The target was the translation elongation factor EFTu/EF1A C-terminal domain-containing protein from Eikenella: MFAATVVFFRNRSEDFPVEAFPQRIRSRTHFPAEGYRPHFAPKGSREMLGIVFATFEHTRFDEPLQAGLDYLYPDRVDYSALRPGTEFWIMEGGTAVGEGVIIANGHPSAKQAT

The starting antibody Fv, numbered sequentially along its heavy (H:) and light (L:) chains, was: VH: QVQLQESGPGLVKPSETLSLTCTVSGFSVSEYNWHWVRQAPGKGLEWLGVISKSEDTYYNTPFTSRLTISVDTSKNQFSLKLSSVTAADTAVYYCARDHLHPFDHWGQGTLVTVSS VL: EIVLTQSPDFQSVTPKEKVTITCRASQSIIYRLHWYQQKPDQSPKLLIKHASLLESGIPSRFSGSGSGTDFTLTINSLEAEDAATYYCQQNENHRSTFGQGTKLEIK

This is the structural model for those sequences.
């Protein structure tokens, strides 16, 4: 399990040229539930990496949150692009519904340091 | 390249309204959260408030009755109005961009002096 | 309100020495702690984001650590240009606070 800071957009509806990436920015109607399976796309890349959201710190739009993540295909996909400091889009197809940054290995909780 | 520039009067009379504008280039104001921060001479940084990309505003508690932050997307600008100023409001005022919590871009700052 | 308390308030240091500045939060902020450098008559500059991530263009002698309530900024082998005031900052729930600052002078 890995940790990221993510934000899910509110009040966004933007279209871009057909050749752009992402093609669209949108807000979800409802905040996603545990087990949500989007792709992460490292910014500056068209690479689409399957991710599972395991935990959410809170469920508010437009407010950054700490999330616990798992790889959807750990045995078949190379996730090396998702290293600490990598910024990414949260993708549903060609649509970005949020963004984030990889923080560190480990689960976000009240007690992460020793 | 992202740049922020504060503009507005450097001298404001007591009881009047301090009005500043931050002009943003390199990105759309609708993509980020935008903050105002001030620093009285010889003092530390004091957060004033934010306007979010969804245009919700949040103000530091002492300023809730006097502070208004707004955005003008057609000019790619956001603004500060602080009413009923006193000498205690003399400070350098900064605008800043919020990207996933850190303020990664700051304006150069503009000194506002409140004096009769 | 989340209060950030820095230590020390002031330190006079010799070049090439290791410097440690601490920031303590009044409640857990997990990793939501950022460090800024401010030189006289300049805007603050982001050094460290999310407790430990070095901002692009910042020298590797700067590092950050900690989570929860206790955070540390470290400058390994201090340089003369590092004379500045350093601030920690948190930005939770669209409400931000700064530490009171730590001023470093080079002797």
């Amino acid at each position: 399990m890995f940790a990221a800071t993510v934000v899910f957009f509110r009040n966004r509806s933007e279209d871009f040229p057909v050749e752009a990436f992402p093609q669209r920015i949108r807000s979800r109607t409802h905040f996603p539930a545990e087990g949500y399976r989007p792709h992460f796309a490292p910014k500056g890349s068209r690479e689409m990496l399957g991710i599972v959201f395991a935990t959410f710190e809170h469920t508010r739009f437009d407010e950054p949150l700490q999330a616990g993540l798992d790889y959807l295909y750990p045995d078949r996909v190379d996730y090396s692009a998702l290293r600490p400091g990598t910024e990414f889009w949260i993708m549903e197809g060609g649509t970005a519904v949020g963004e984030g940054v990889i923080i560190a290995n480990g689960h976000p909780s009240a007690k992460q340091a020793t | 390249q992202v740049q922020l520039q504060e503009s507005g009067p450097g001298l404001v009379k007591p009881s009047e309204t301090l009005s500043l504008t931050c002009t943003v280039s390199g990105f759309s104001v609708s993509e980020y959260n935008w903050h105002w921060v001030r620093q009285a001479p010889g003092k530390g940084l004091e957060w004033l408030g934010v306007i979010s990309k969804s245009e919700d505003t949040y103000y530091n508690t002492p300023f809730t009755s006097r502070l208004t932050i707004s955005v003008d997307t057609s000019k790619n600008q956001f603004s500060l109005k602080l009413s009923s100023v006193t000498a205690a409001d003399t400070a350098v005022y900064y605008c800043a961009r919020d990207h996933l919590h850190p303020f990664d871009h700051w304006g150069q700052g503009t000194l506002v002096t409140v004096s009769s | 309100e989340i209060v950030l308390t820095q230590s020390p308030d002031f330190q006079s240091v010799t070049p090439k020495e290791k410097v440690t500045i601490t920031c303590r939060a009044s409640q857990s902020i997990i990793y939501r702690l950022h460090w800024y450098q401010q030189k006289p008559d300049q805007s603050p500059k982001l050094l460290i984001k999310h407790a430990s991530l070095l901002e692009s263009g910042i020298p590797s002698r700067f590092s950050g650590s900690g989570s929860g309530t206790d955070f540390t900024l470290t400058i390994n082998s201090l340089e003369a240009e590092d004379a500045a005031t350093y601030y920690c900052q948190q930005n939770e729930n669209h409400r931000s606070t700064f530490g009171q600052g730590t001023k470093l002078e080079i002797k």

Every structure and outcome described here was predicted, and none was measured.

## Round 1: CDR-H2 and CDR-L3

The starting design served as the first template, the running best against which a variant was judged, and received H:Ser54Asp/L:Asn93Tyr. The serine had hydrogen-bonded to target Arg10 (target residues carry no prefix). The asparagine had hydrogen-bonded to Arg60 and rested against Glu63, with a backbone hydrogen bond there too.

The pair ranked far worse, and no reliable binding pose emerged. Disrupted polar contacts were a plausible cause, but neither swap could be blamed individually.

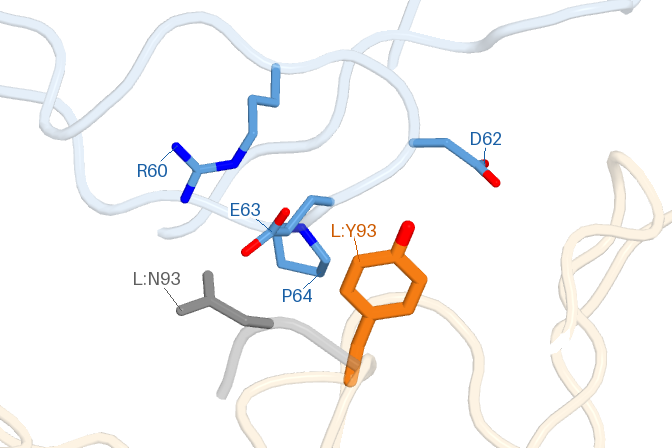
L:Asn93Tyr is overlaid on the template's pose near Arg60, Asp62, Glu63 and Pro64, with the old side chain gray, the new one orange and target residues blue. Here and below, any dashes link polar atoms that lie close in one sampled model; the discussion ignores those that don't recur across predictions.

## Round 2: CDR-H2

H:Ser52Arg replaced a small residue that only grazed Asp62. This variant ranked worse and could not be placed on the target with confidence. Although a nearby acid can suit arginine, there may have been too little room for so long a side chain.

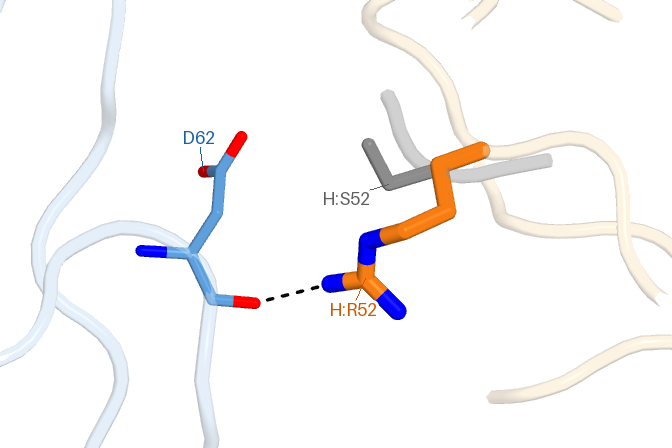
H:Ser52Arg is shown beside target Asp62.

## Round 3: CDR-L1

L:Tyr31Phe removed the hydroxyl from a ring that lay against Ile103. The result ranked far worse, with its binding mode left uncertain. Since phenylalanine preserved the ring, the hydroxyl probably mattered, though the Ile103 contact alone did not explain why.

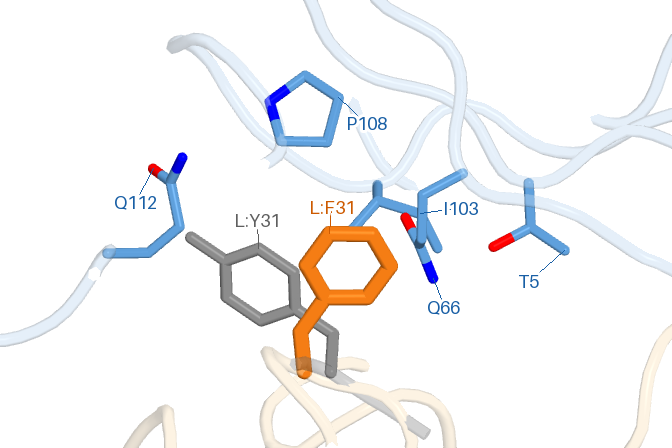
L:Tyr31Phe is overlaid on the template's pose near target Thr5, Gln66, Ile103 and Pro108.

## Round 4: CDR-L2

L:Leu53Ile shifted the branch point of a side chain nestled against Pro84 and Ile103. It ranked far worse, and no dependable complex was predicted. The two residues are similarly hydrophobic, so shape was the likely issue: isoleucine branches closer to the backbone and fills space differently.

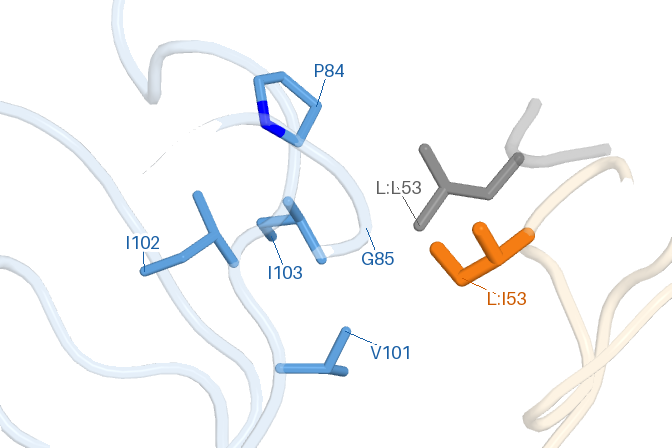
L:Leu53Ile is shown with target Pro84, Gly85 and Ile103.

## Round 5: CDR-H3 and CDR-L1

H:Leu100Tyr/L:Ile30Leu altered a leucine that touched the target strand at Gly100 and Val101, and an isoleucine that touched Gln66. Together the swaps ranked far worse, leaving no trustworthy pose. Tyrosine may have been too bulky against the strand, but its effect could not be separated from the light-chain swap.

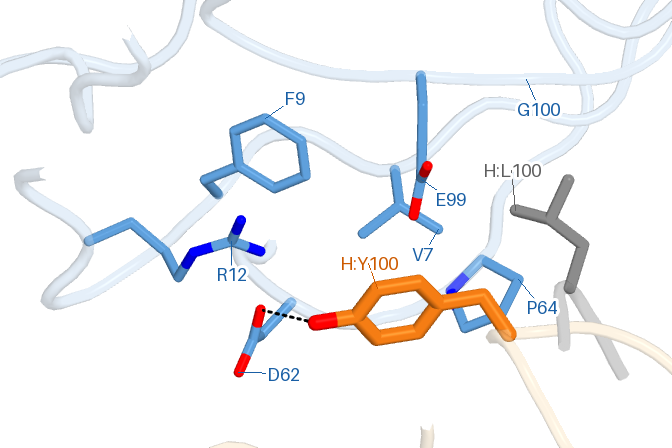
H:Leu100Tyr is shown among target Val7, Phe9, Pro64, Glu99 and Gly100.

## Round 6: CDR-H2 and CDR-L3

H:Lys53Arg/L:Glu92Ser changed two charged residues. The lysine had leaned on Asp62 close to the positive Arg12, while the glutamate had sat near another acid, Glu57.

This combination ranked better and became the template. H:Arg53 remained near Arg12 but formed a salt bridge with Asp62, and L:Ser92 made no lasting target contact. Arginine's broad guanidinium group pairs well with carboxylates, and removing the glutamate may have eased repulsion. Either or both could have helped.

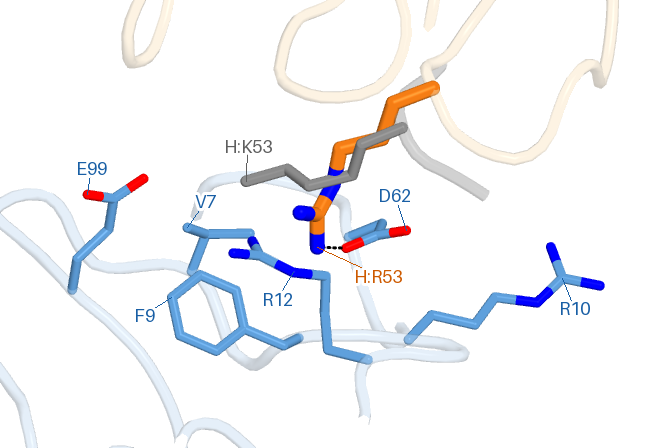
H:Lys53Arg is shown with target Phe9, Arg12, Asp62 and Glu99.

## Round 7: CDR-H3

H:His101Ala cut a side chain resting on Pro64 down to a methyl group. The variant ranked better and was carried forward. Alanine still reached Pro64, while H:Asn33 gained a hydrogen bond to the Asp62 backbone and H:His99 gained packing against Glu87. The smaller residue probably let the surrounding loops settle closer.

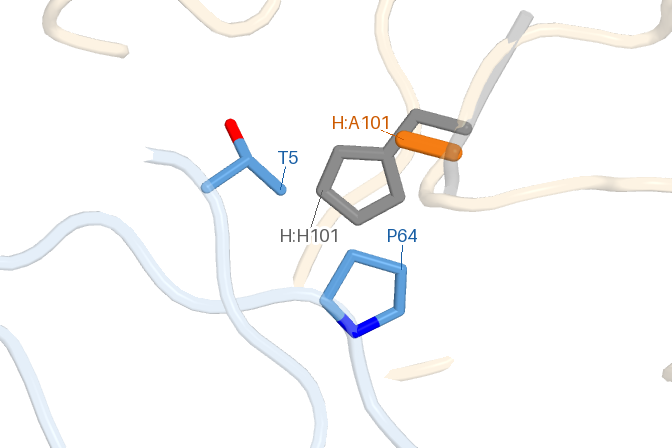
H:His101Ala is shown beside target Thr5 and Pro64.

## Round 8: CDR-H3

H:Leu100Val shortened a leucine that by now touched Val7, Glu99, Gly100 and Val101. It ranked worse than the template. Valine reached only Thr5 and Glu99. Elsewhere, L:Tyr31 traded Ala3 for Gln66, and L:Asn93 gained a hydrogen bond to Arg60. Valine seemed too short to cover the largely nonpolar patch.

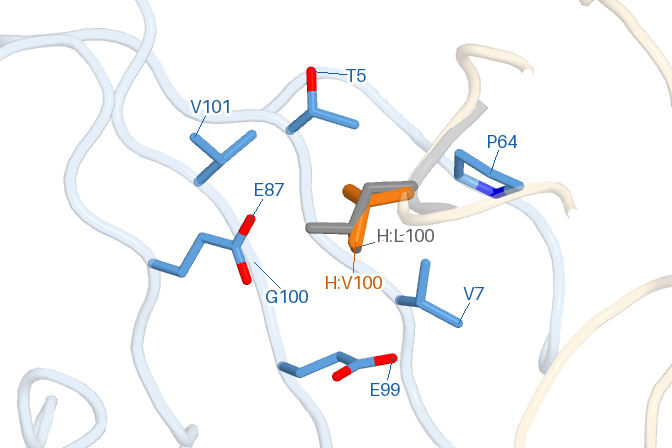
H:Leu100Val is shown with target Thr5, Val7, Glu99, Gly100 and Val101.

## Round 9: CDR-H3 and CDR-L1

H:His99Asn/L:Tyr31Ser exchanged two rings for smaller polar groups. The histidine had both hydrogen-bonded to and pressed against Glu87, and the tyrosine had contacted Ala3 and Ile103.

The double swap ranked worse. H:Asn99 kept only the hydrogen bond, and L:Ser31 bonded to Gln66 in place of the ring's packing. Among other shifts, H:Asn33 lost its bond to Asp62. Reduced packing was a likely cost, though this round could not divide it between the swaps.

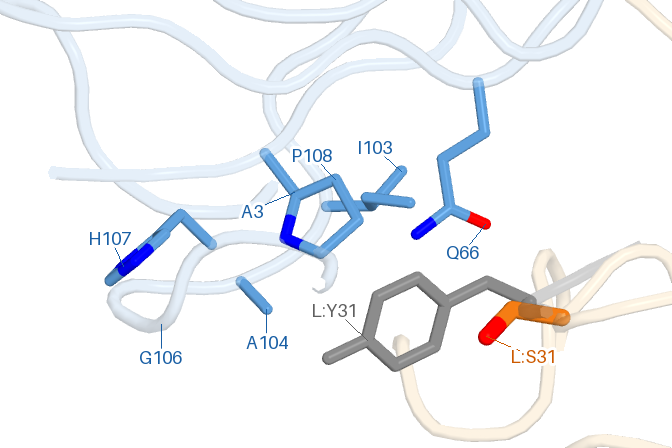
L:Tyr31Ser is shown among target Ala3, Gln66, Ile103 and Pro108.

## Round 10: CDR-H1

H:Glu31Asn neutralized a residue that merely brushed Arg12. The ranking was essentially unchanged, and the template stayed. Asparagine made equally faint contact, suggesting that the opposite charges had contributed little.

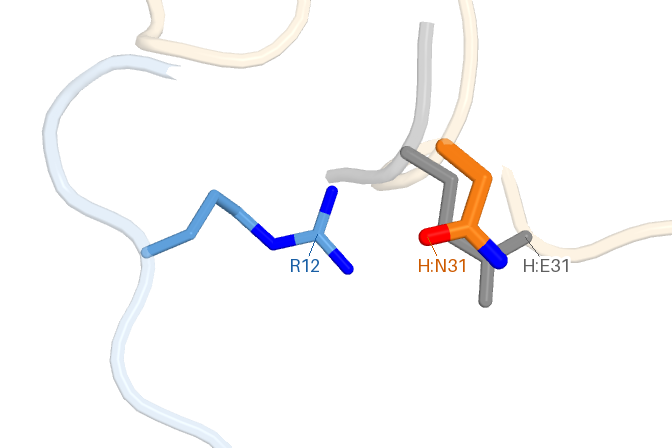
H:Glu31Asn is shown beside target Arg12.

## Round 11: CDR-L2

L:Leu53Arg put a long, charged side chain where leucine had met Pro84, Gly85 and Ile103. This design ranked worse. Arginine stayed against Pro84 and hydrogen-bonded to its backbone but gave up the other two contacts, while H:His99 and L:Tyr31 also lost some packing. The added hydrogen bond apparently could not replace a snug nonpolar fit.

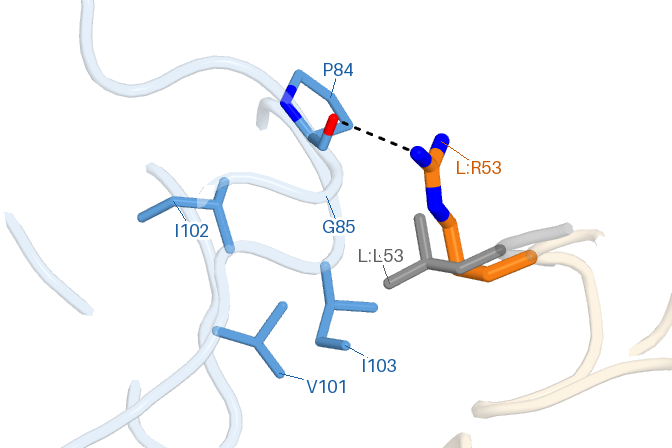
L:Leu53Arg is shown with target Pro84, Gly85 and Ile103.

## Round 12: CDR-L3

L:Ser92Thr added a methyl group to a residue in marginal contact with Glu63. The variant ranked about level with the template and was not kept. Threonine hardly engaged Glu63 either, and L:His94 lost its hydrogen bonds to that residue at no evident cost. The position seemed to tolerate either small, neutral side chain.

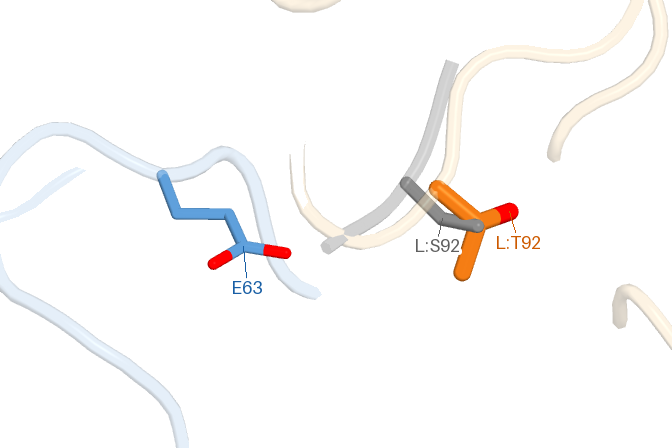
L:Ser92Thr is shown beside target Glu63.

## Round 13: CDR-H3

H:His99Asn, this time alone, replaced the histidine that lay against Glu87 and hydrogen-bonded to it. The single swap ranked worse. Asparagine scarcely reached Glu87 here, so histidine's length and flat ring probably both helped. This swap could therefore have contributed to the result of round 9.

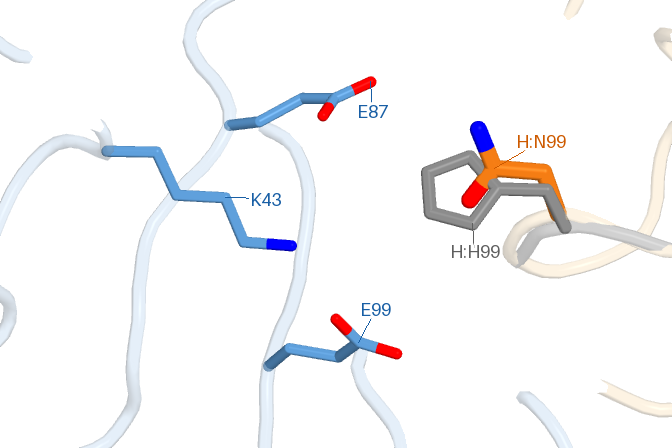
H:His99Asn is shown with target Lys43, Glu87 and Glu99.

## Round 14: CDR-H3

H:Leu100Asp introduced an acid where leucine had covered Val7, Glu99, Gly100 and Val101. It ranked far worse, and the prediction settled on no convincing pose. Burying a carboxylate on nonpolar surface, next to the negative Glu99, was probably more costly than simply shortening the side chain to valine.

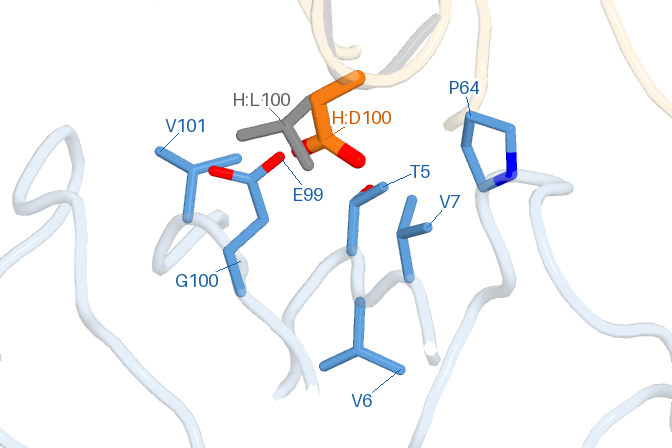
H:Leu100Asp is overlaid on the template's pose near target Val7, Glu99, Gly100 and Val101.

## Round 15: CDR-L2

L:Leu53Thr placed a smaller, more polar residue at the contact with Pro84, Gly85 and Ile103. The outcome was a worse rank. Threonine only skimmed Gly85 and Ala104. Taken with the isoleucine and arginine variants, this suggested that the site preferred both leucine's shape and its hydrophobicity.

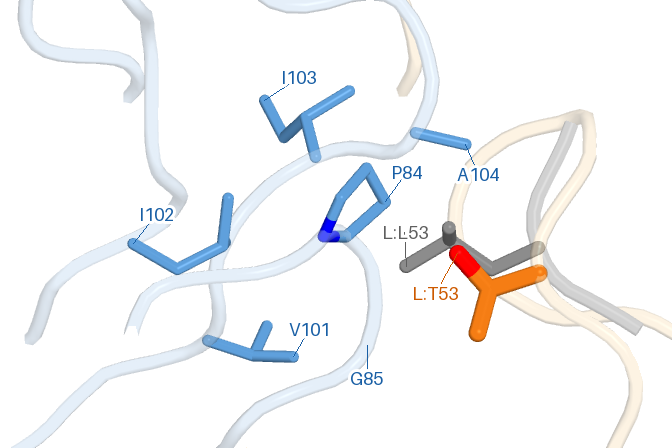
L:Leu53Thr is shown with target Pro84, Gly85, Ile103 and Ala104.

## Round 16: CDR-L1

L:Arg32Asp reversed the charge of a residue that had formed a salt bridge with Glu57 and leaned on Gln66.

The reversal ranked better and became the template. The salt bridge disappeared, but L:Ile29, L:Tyr31 and L:Asp32 each gained a backbone hydrogen bond with Gln66. L:Asn93 also bonded to Arg60, while L:Leu53 lost touch with Ile103. Charge pairing did not explain the gain; more likely, removing the long arginine let the loop's backbone lie against Gln66.

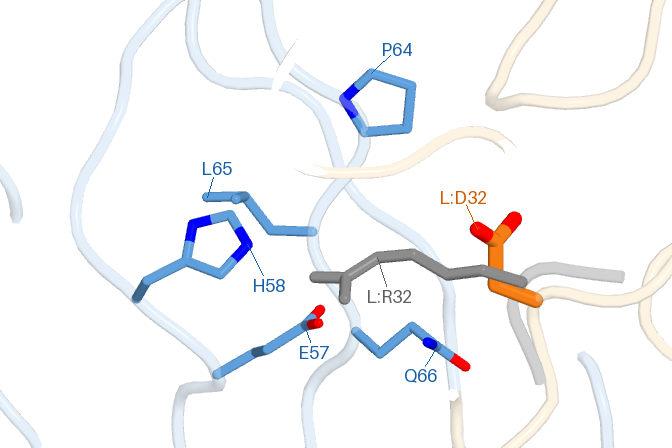
L:Arg32Asp is shown with target Glu57, His58 and Gln66.

## Round 17: CDR-L1

L:Tyr31Ile replaced a tyrosine that now contacted Ala3, Ile103, Ala104 and Pro108. It also had a backbone hydrogen bond with Gln66 and a hydrogen bond to the Gly106 backbone.

This variant ranked far worse. Isoleucine touched only Gln66 and Ile103 and made neither hydrogen bond. Tyrosine's advantage probably lay in combining a broad ring with a polar tip, which phenylalanine, serine and isoleucine could not do.

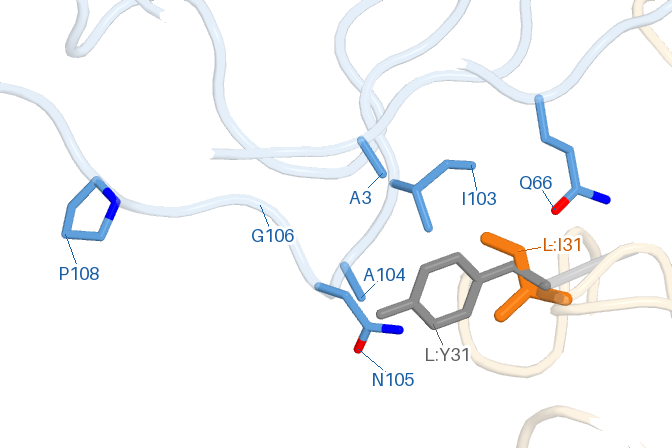
L:Tyr31Ile is shown among target Ala3, Gln66, Ile103, Gly106 and Pro108.

## The resulting design

The best design was the template from round 16, carrying H:Lys53Arg/H:His101Ala/L:Arg32Asp/L:Glu92Ser. It ranked far better than the start, and its interface was predicted with confidence.

Its sequence was: VH: QVQLQESGPGLVKPSETLSLTCTVSGFSVSEYNWHWVRQAPGKGLEWLGVISRSEDTYYNTPFTSRLTISVDTSKNQFSLKLSSVTAADTAVYYCARDHLAPFDHWGQGTLVTVSS VL: EIVLTQSPDFQSVTPKEKVTITCRASQSIIYDLHWYQQKPDQSPKLLIKHASLLESGIPSRFSGSGSGTDFTLTINSLEAEDAATYYCQQNSNHRSTFGQGTKLEIK

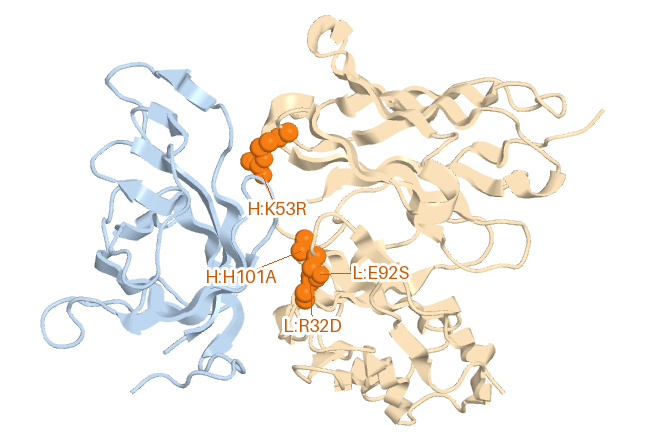
The whole final complex is shown with the target pale blue, the binder pale orange and the side chains that differ from the start as orange spheres.

## What the predictions favored

On the target's strands and adjoining loops, the predictions favored closely fitted side chains: H:Leu100 across Val7 and Glu99 to Val101, L:Tyr31 between Ala3, Ile103 and Pro108, L:Leu53 at Pro84, and H:His99 at Glu87. L:His50 also contacted Thr5, Val101 and Ile103, but was never varied.

Around the target loop from Arg60 to Glu63, the best design offered polar partners. H:Arg53 formed salt bridges with Asp62 and nearby Glu99, while H:Asn33, H:Ser54 and L:Asn93 supplied hydrogen bonds, and H:Asp56 paired with Arg10 alongside. None of these was tested alone. Smaller residues were favored at H:Ala101 and L:Asp32, apparently because they let neighbors and backbone engage the target, and a small neutral residue sufficed at L:Ser92.

The predictions argued against shortening or charging H:Leu100, reshaping L:Leu53, taking the hydroxyl or ring from L:Tyr31, shrinking H:His99, and putting arginine in place of H:Ser52. Overall, they favored close fit and backbone hydrogen bonding with Gln66, even at the price of a salt bridge.